The target is holo-[acyl-carrier-protein] synthase from Chloroflexus aurantiacus.

Target sequence: MLYHGVDLVEVARIRHAVVRYGQRFVQRVYTATEQADCLAGSGDVRYEALAARWAAKEACAKALGIGLRGLGALAVADRPRAGFHEIEVVRDNDGRPVLRLSGFAAEQAAALGICALAVSLSHTDELALASVVAWAG

Starting minibinder: SIKMIEPERVKRLEELYKRIKDENSLDALKEAEELLKKIIKDEPEANDLNFYILVFFFMVSEFKRRNQ

Predicted complex (target, then binder):
Amino acid sequence: MLYHGVDLVEVARIRHAVVRYGQRFVQRVYTATEQADCLAGSGDVRYEALAARWAAKEACAKALGIGLRGLGALAVADRPRAGFHEIEVVRDNDGRPVLRLSGFAAEQAAALGICALAVSLSHTDELALASVVAWAG
Amino acid sequence: SIKMIEPERVKRLEELYKRIKDENSLDALKEAEELLKKIIKDEPEANDLNFYILVFFFMVSEFKRRNQ
Repeated sequence: MLYHGVDLVEVARIRHAVVRYGQRFVQRVYTATEQADCLAGSGDVRYEALAARWAAKEACAKALGIGLRGLGALAVADRPRAGFHEIEVVRDNDGRPVLRLSGFAAEQAAALGICALAVSLSHTDELALASVVAWAG
Repeated sequence: SIKMIEPERVKRLEELYKRIKDENSLDALKEAEELLKKIIKDEPEANDLNFYILVFFFMVSEFKRRNQ
């Protein structure tokens, strides 16, 4: 069985959230590893890299048929949701992006019988894109 | 296809979020919550939905902090 998800996000939306909410936004959405992977050699934040990882989390959630967990006081959820950290983008030994799942996201992947998971990231200055393919053999 | 929240609803959310911050308005906070509930019901597949829910969380957290 083949599962698939795609997401497109405006880099400016992520930039504005980081500017407005600072480390609270960054730490809520991104793991320490992801934060480190999104820094330029100068130490400046690469907003396109953060946006690509947001898109990866969204695309992965779509591929698994789940939502991303809303935060705060909203009580109504119409379907199961994963936290943002549960869908983590890391790098393999060759520097390629790889998804690492935990928590509910990992449980859902196991329930679907997923044995292989792939992600591809792309961006312009304005848009970030992620594509996720999952295979249940 | 890429589905986004209806633009008029986004404009209204952003206006309400500004009022929560600038006017410390509990009424705007309650109205924003009700609008988000409608959007979740009507447009559950919108690609920008999770972003606006997260921003609402930060609006609520800031409001609570200011009014302790």

All structures and binding outcomes here are computational predictions, not laboratory observations.

## Candidate 1: Asp48Val and Ser61Thr

Both changes were in the binder's third helix, where Asp48 grazed target Arg13 and Ser61 grazed target Arg24. The candidate ranked lower than the starting design. It could not be placed reliably on the target, so its contacts were unknown. Two β-branched side chains may have strained the helix, but neither was tested alone.

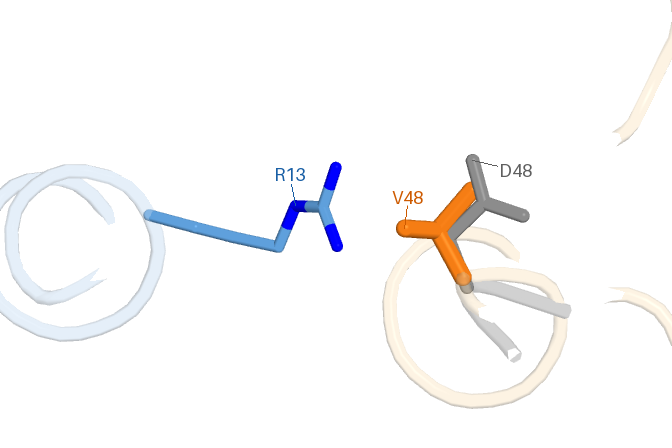
Asp48Val overlaid on the earlier pose near target Arg13, with the old side chain gray, the new one orange and target residues blue. In every panel, a dashed line is a polar contact in that particular model; only those that persist from model to model count as bonds in the text.

## Candidate 2: Val55Phe and Phe58Ala

In helix 3, Val55 rested on target Tyr21, and Phe58 lay against target Tyr21, Arg24 and Phe25. Changing both was predicted to be harmful, and no trustworthy binding arrangement emerged. Losing the ring at 58, crowding position 55, or both could have been responsible.

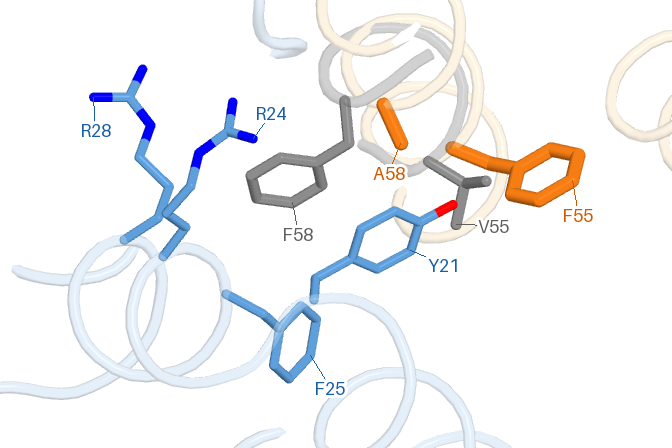
Val55Phe and Phe58Ala overlaid on the earlier pose, with target Tyr21, Arg24, Phe25 and Arg28.

## Candidate 3: Ile2Val

Ile2, in the binder's N-terminal loop, leaned on target Leu8. With valine there, the candidate scored about level with the incumbent and was not kept. Val2 had no lasting target contact, suggesting that this packing mattered little.

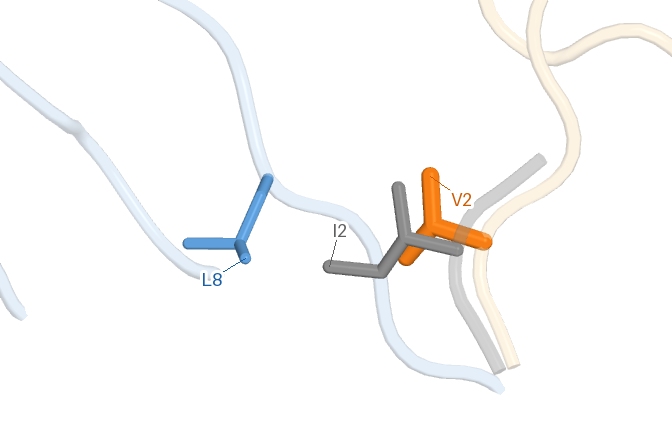
Ile2Val with target Leu8.

## Candidate 4: Met4Phe

Met4, in the same loop, only brushed target Arg13. Phenylalanine was predicted to be harmless but no improvement, so the starting design remained the incumbent. The ring never settled against the target, which probably explains why its bulk added nothing.

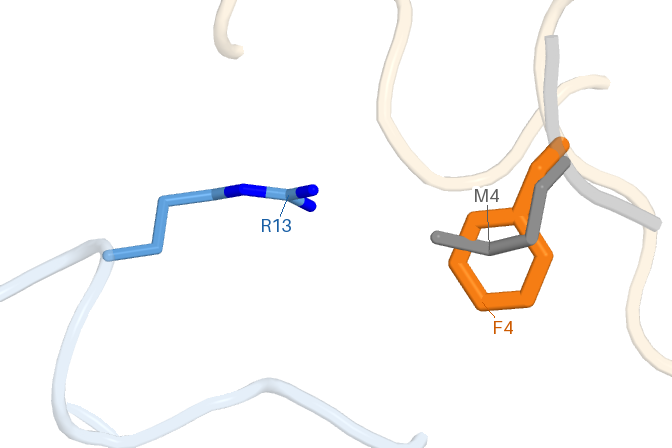
Met4Phe with target Arg13.

## Candidate 5: Phe57Glu

Phe57, in helix 3, sat against Leu71 in a target loop. The glutamate version ranked far higher and became the incumbent.

Glu57 hydrogen-bonded to the backbone of target Gly70, Leu71, Gly72 and Ala73, while binder Leu54 and Val55 gained packing against target Phe84 and Phe25, respectively. Consecutive backbone NH groups in a glycine-rich loop can cradle a carboxylate and repay the cost of removing it from water. That likely happened here, at a site where phenylalanine had offered only nonpolar contact.

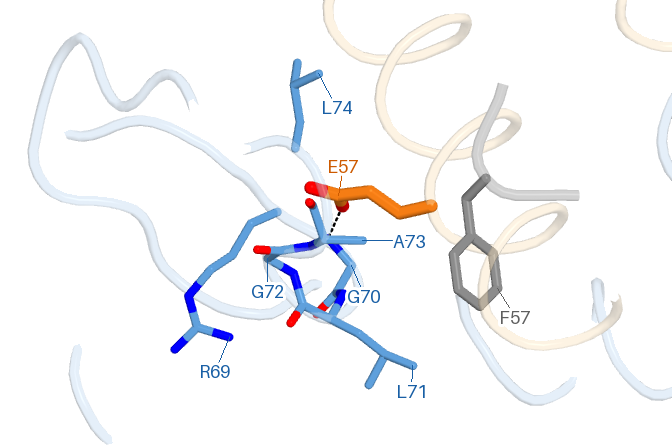
Phe57Glu with the target stretch from Arg69 to Leu74.

## Candidate 6: Ser61Glu

In the new incumbent, Ser61 of helix 3 hydrogen-bonded to target Arg28. Glutamate scored below serine, even though it formed salt bridges with target Arg24 and Arg28 and touched target Leu71. Binder Lys21 and Val55 lost packing against the target, so accommodating the longer side chain may have cost more than the bridges returned.

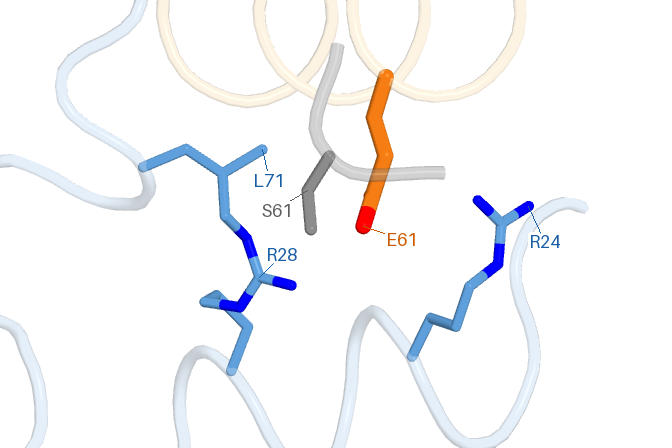
Ser61Glu with target Arg24, Arg28 and Leu71.

## Candidate 7: Lys18His and Phe56Glu

Lys18 in helix 1 had marginal contact with target Arg20, and Phe56 in helix 3 pressed against target Leu74. Together the changes were predicted to be harmful. His18 hydrogen-bonded to target Arg20, but Glu56 found no steady partner, and binder Glu57 lost part of its hold on the target loop. Removing nonpolar cover from Leu74 is the likelier cause, though the changes were not separated.

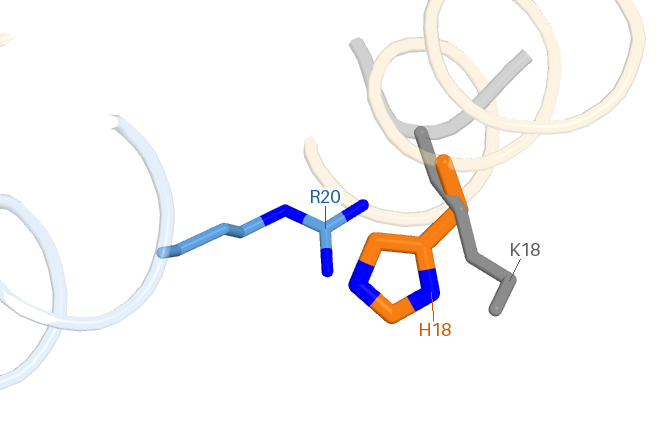
Lys18His with target Arg20.

## Candidate 8: Ile53Ser

Ile53 was another helix 3 residue covering target Leu74. The serine candidate ranked lower. Ser53 touched target Leu71 instead, and binder Glu57 gained a salt bridge to target Arg28 but lost its bond to the Gly70 backbone. Isoleucine probably helped keep the target loop aligned with the glutamate.

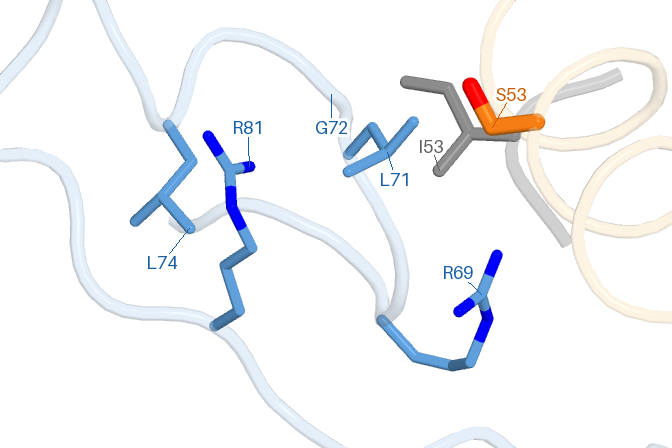
Ile53Ser with target Arg69, Leu71, Gly72, Leu74 and Arg81.

## Candidate 9: Lys18Asp and Glu33Arg

These changes reversed two charges: Lys18 in helix 1 had skimmed target Arg20, and Glu33 in helix 2 had skimmed target Leu74. The candidate scored above the incumbent, and both changes were carried forward with Glu57.

Asp18 formed a salt bridge with target Arg20, putting an opposite charge where a like one had been. Arg33 reached the backbone of target Ala73 with a hydrogen bond. Either interaction, or both, could account for the gain.

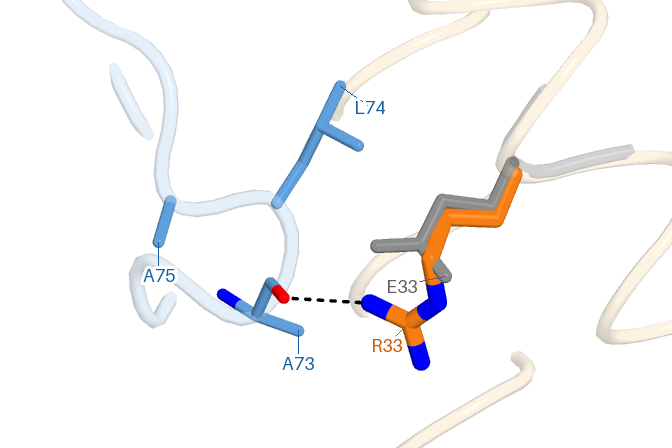
Glu33Arg with target Ala73, Leu74 and Ala75.

## Candidate 10: Asn47Asp

From the loop before helix 3, Asn47 hydrogen-bonded to target Asp7 and the backbone of target Leu8. Aspartate ranked far lower. It made a salt bridge with target Lys62, but gave up both earlier bonds and put a negative charge beside Asp7. Although similar to asparagine in shape, aspartate has no side-chain hydrogen-bond donor, and that loss plus repulsion probably outweighed the bridge.

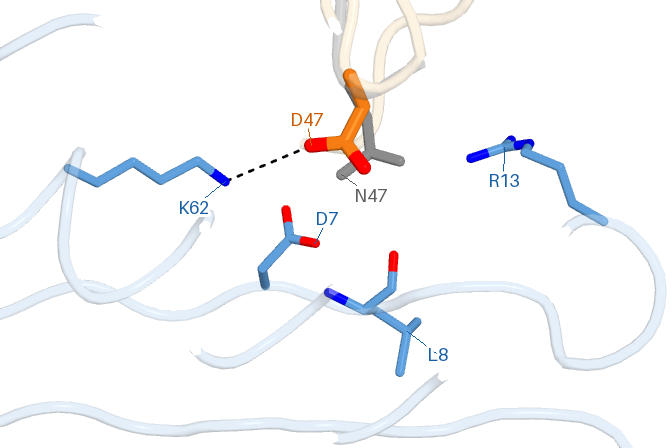
Asn47Asp with target Asp7, Leu8, Arg13 and Lys62.

## Candidate 11: Ile40Met and Glu62Phe

Ile40 in helix 2 lightly touched target Leu74 and Val76, while Glu62 in helix 3 formed a salt bridge with target Arg24. This pair scored far below the incumbent. Met40 settled against Leu74 and Phe62 against Arg24. Losing the acid beside an arginine-rich surface is a plausible reason, although methionine may have contributed.

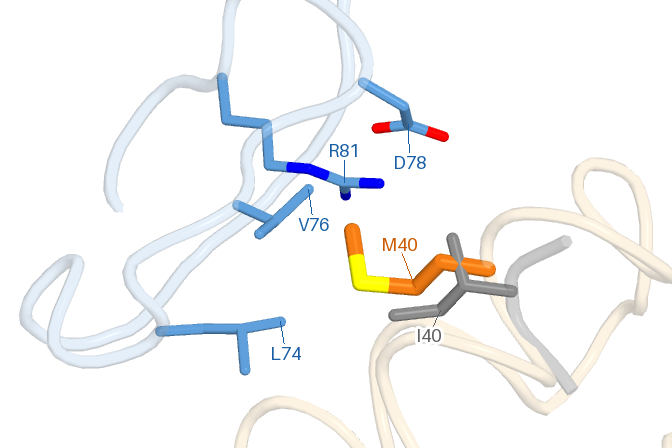
Ile40Met with target Leu74, Val76, Asp78 and Arg81.

## Candidate 12: Tyr17Phe and Phe58Glu

Tyr17 in helix 1 just reached target Tyr21, whereas Phe58 in helix 3 nestled among target Tyr21, Arg24, Phe25 and Arg28. The combination was predicted to be very harmful. Phe17 kept its faint contact. Glu58 touched Arg24 and paired with Arg28, but lost both aromatic partners. As in candidate 2, the missing ring at 58 was a likely cause, though neither candidate isolated it.

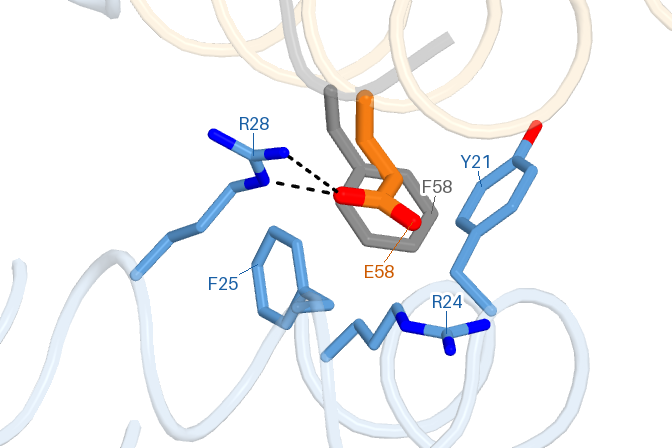
Phe58Glu with target Tyr21, Arg24, Phe25 and Arg28.

## Candidate 13: Leu54Thr

Leu54, in helix 3, contacted target Phe25, Arg28, Val29, Trp54 and Phe84. Threonine ranked about the same and was not adopted. Of those five partners it retained only Trp54 and Phe84, so the contacts do not explain why it was tolerated.

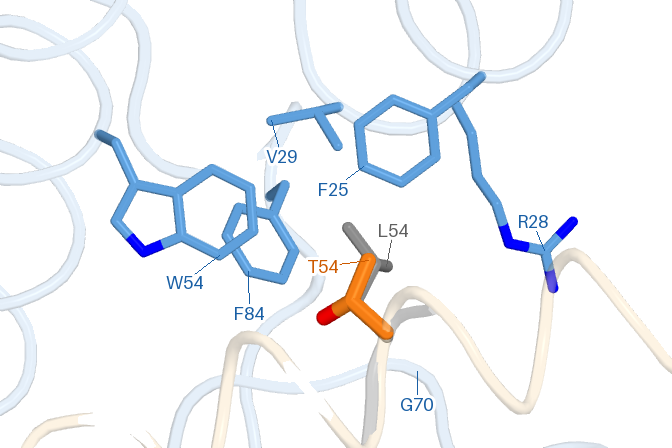
Leu54Thr with target Phe25, Arg28, Val29, Trp54, Gly70 and Phe84.

## Candidate 14: Tyr17Thr and Leu36Met

Binder Tyr17 sat at the edge of target Tyr21, and Leu36 in helix 2 lay on target Leu74. The changes were predicted to be harmless, with no gain to displace the incumbent. Thr17 packed against Tyr21 and Met36 kept the Leu74 contact, suggesting that one flexible nonpolar chain could stand in for another at 36.

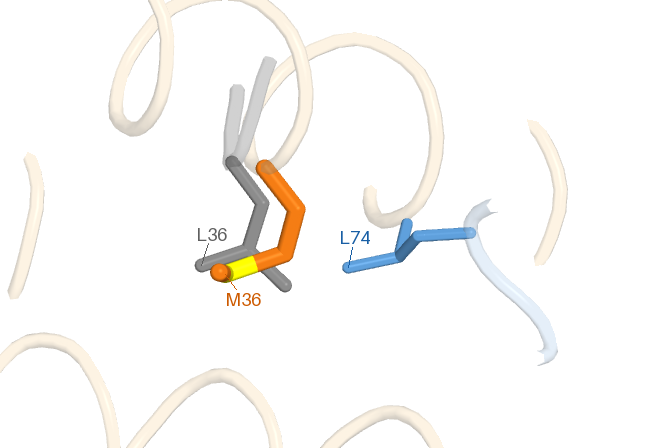
Leu36Met with target Leu74.

## Candidate 15: Asp48Asn

Asp48, at the start of helix 3, made only glancing contact with target Arg13. Its neutral counterpart scored below the incumbent. Asn48 had no persistent target partner, and binder Lys21 lost its packing on target Arg20 and Tyr21. Charge attraction acts without close contact, so losing it could explain this result and perhaps part of candidate 1's.

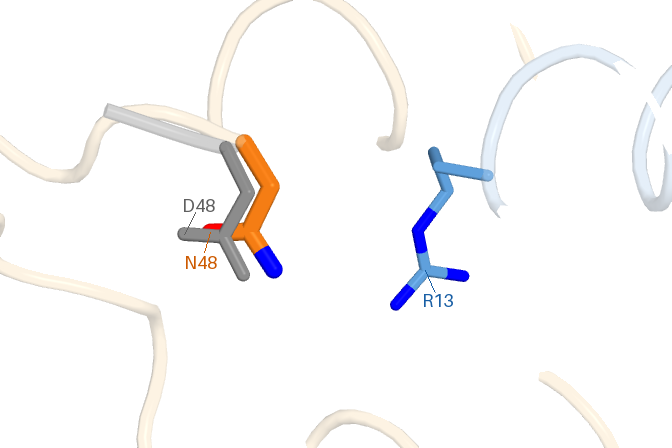
Asp48Asn with target Arg13.

## Candidate 16: Arg65Lys

Near the end of helix 3, Arg65 lay close to the like-charged target Arg24. Lysine ranked lower. The charge conflict remained, while binder Ser61 lost its bond to target Arg28 and binder Glu57 its packing on target Ala73. Any damage was therefore probably indirect.

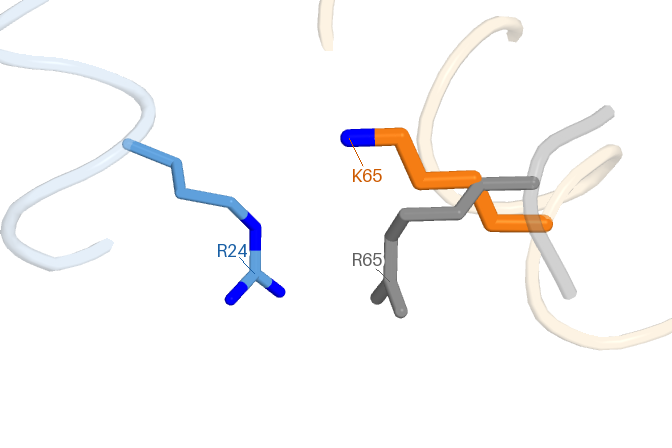
Arg65Lys with target Arg24.

## Candidate 17: Leu36Trp and Leu54Tyr

Binder Leu36 covered target Leu74, and binder Leu54 occupied the pocket around target Phe25, Val29, Trp54 and Phe84. Enlarging both was predicted to be harmful. The rings kept the old partners, and Tyr54 added contact with target Gly70 and a hydrogen bond to the target Arg28 backbone. Binder Asn50 lost its bond to target Arg81, but candidate 13 had tolerated that. Crowding at either site is possible, though the contacts give no clear explanation.

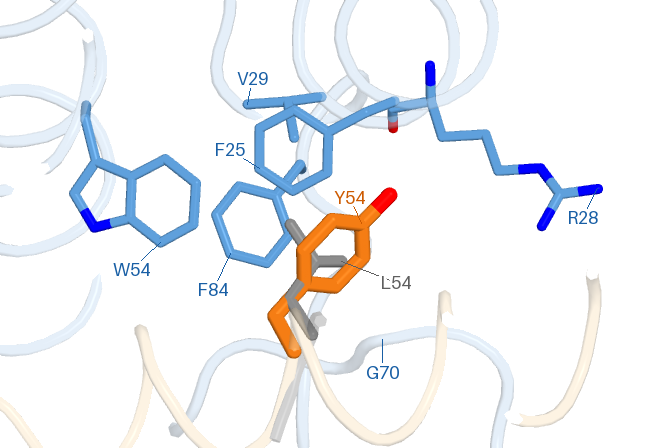
Leu54Tyr with target Phe25, Arg28, Val29, Trp54, Gly70 and Phe84.

## What the predictions favored

Candidate 9 was the overall best and ranked far higher than the start, carrying Phe57Glu, Lys18Asp and Glu33Arg in a confidently modelled interface.

Final sequence: SIKMIEPERVKRLEELYDRIKDENSLDALKEARELLKKIIKDEPEANDLNFYILVFEFMVSEFKRRNQ

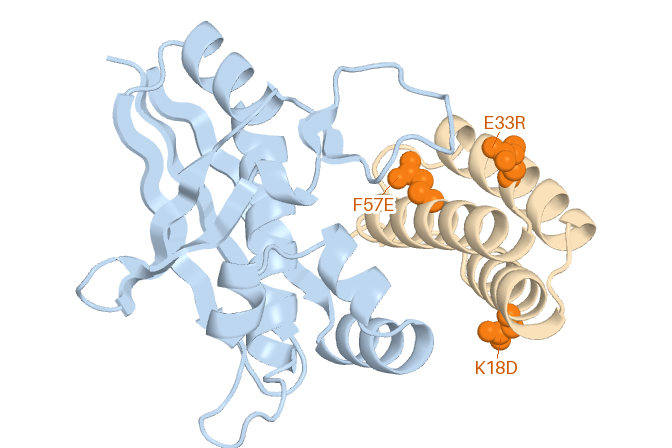
The final complex, with the target pale blue, the binder pale orange, and Lys18Asp, Glu33Arg and Phe57Glu as orange spheres.

Above all, the predictions favored glutamate at binder position 57, bonding to the backbone of the target's Gly70–Gly72 loop. Around it they favored nonpolar side chains: Ile53 and probably Phe56 and Leu36 on target Leu74, and probably Phe58 against target Tyr21 and Phe25. Binder Phe51 also packed into the interface but was never varied.

The preferred polar residues were a neutral amide at 47 beside target Asp7, an acid at 48 near target Arg13, serine at 61 and arginine at 65. Acids at 18 and 62, facing target Arg20 and Arg24, and arginine at 33 had support only from paired changes.

The predictions argued against an acid at 47, polar replacements for the packing at 53, 56 or 58, and bulky rings at both 36 and 54. Extra salt bridges were no guarantee, since candidates that added them at 47, 58 and 61 all ranked lower.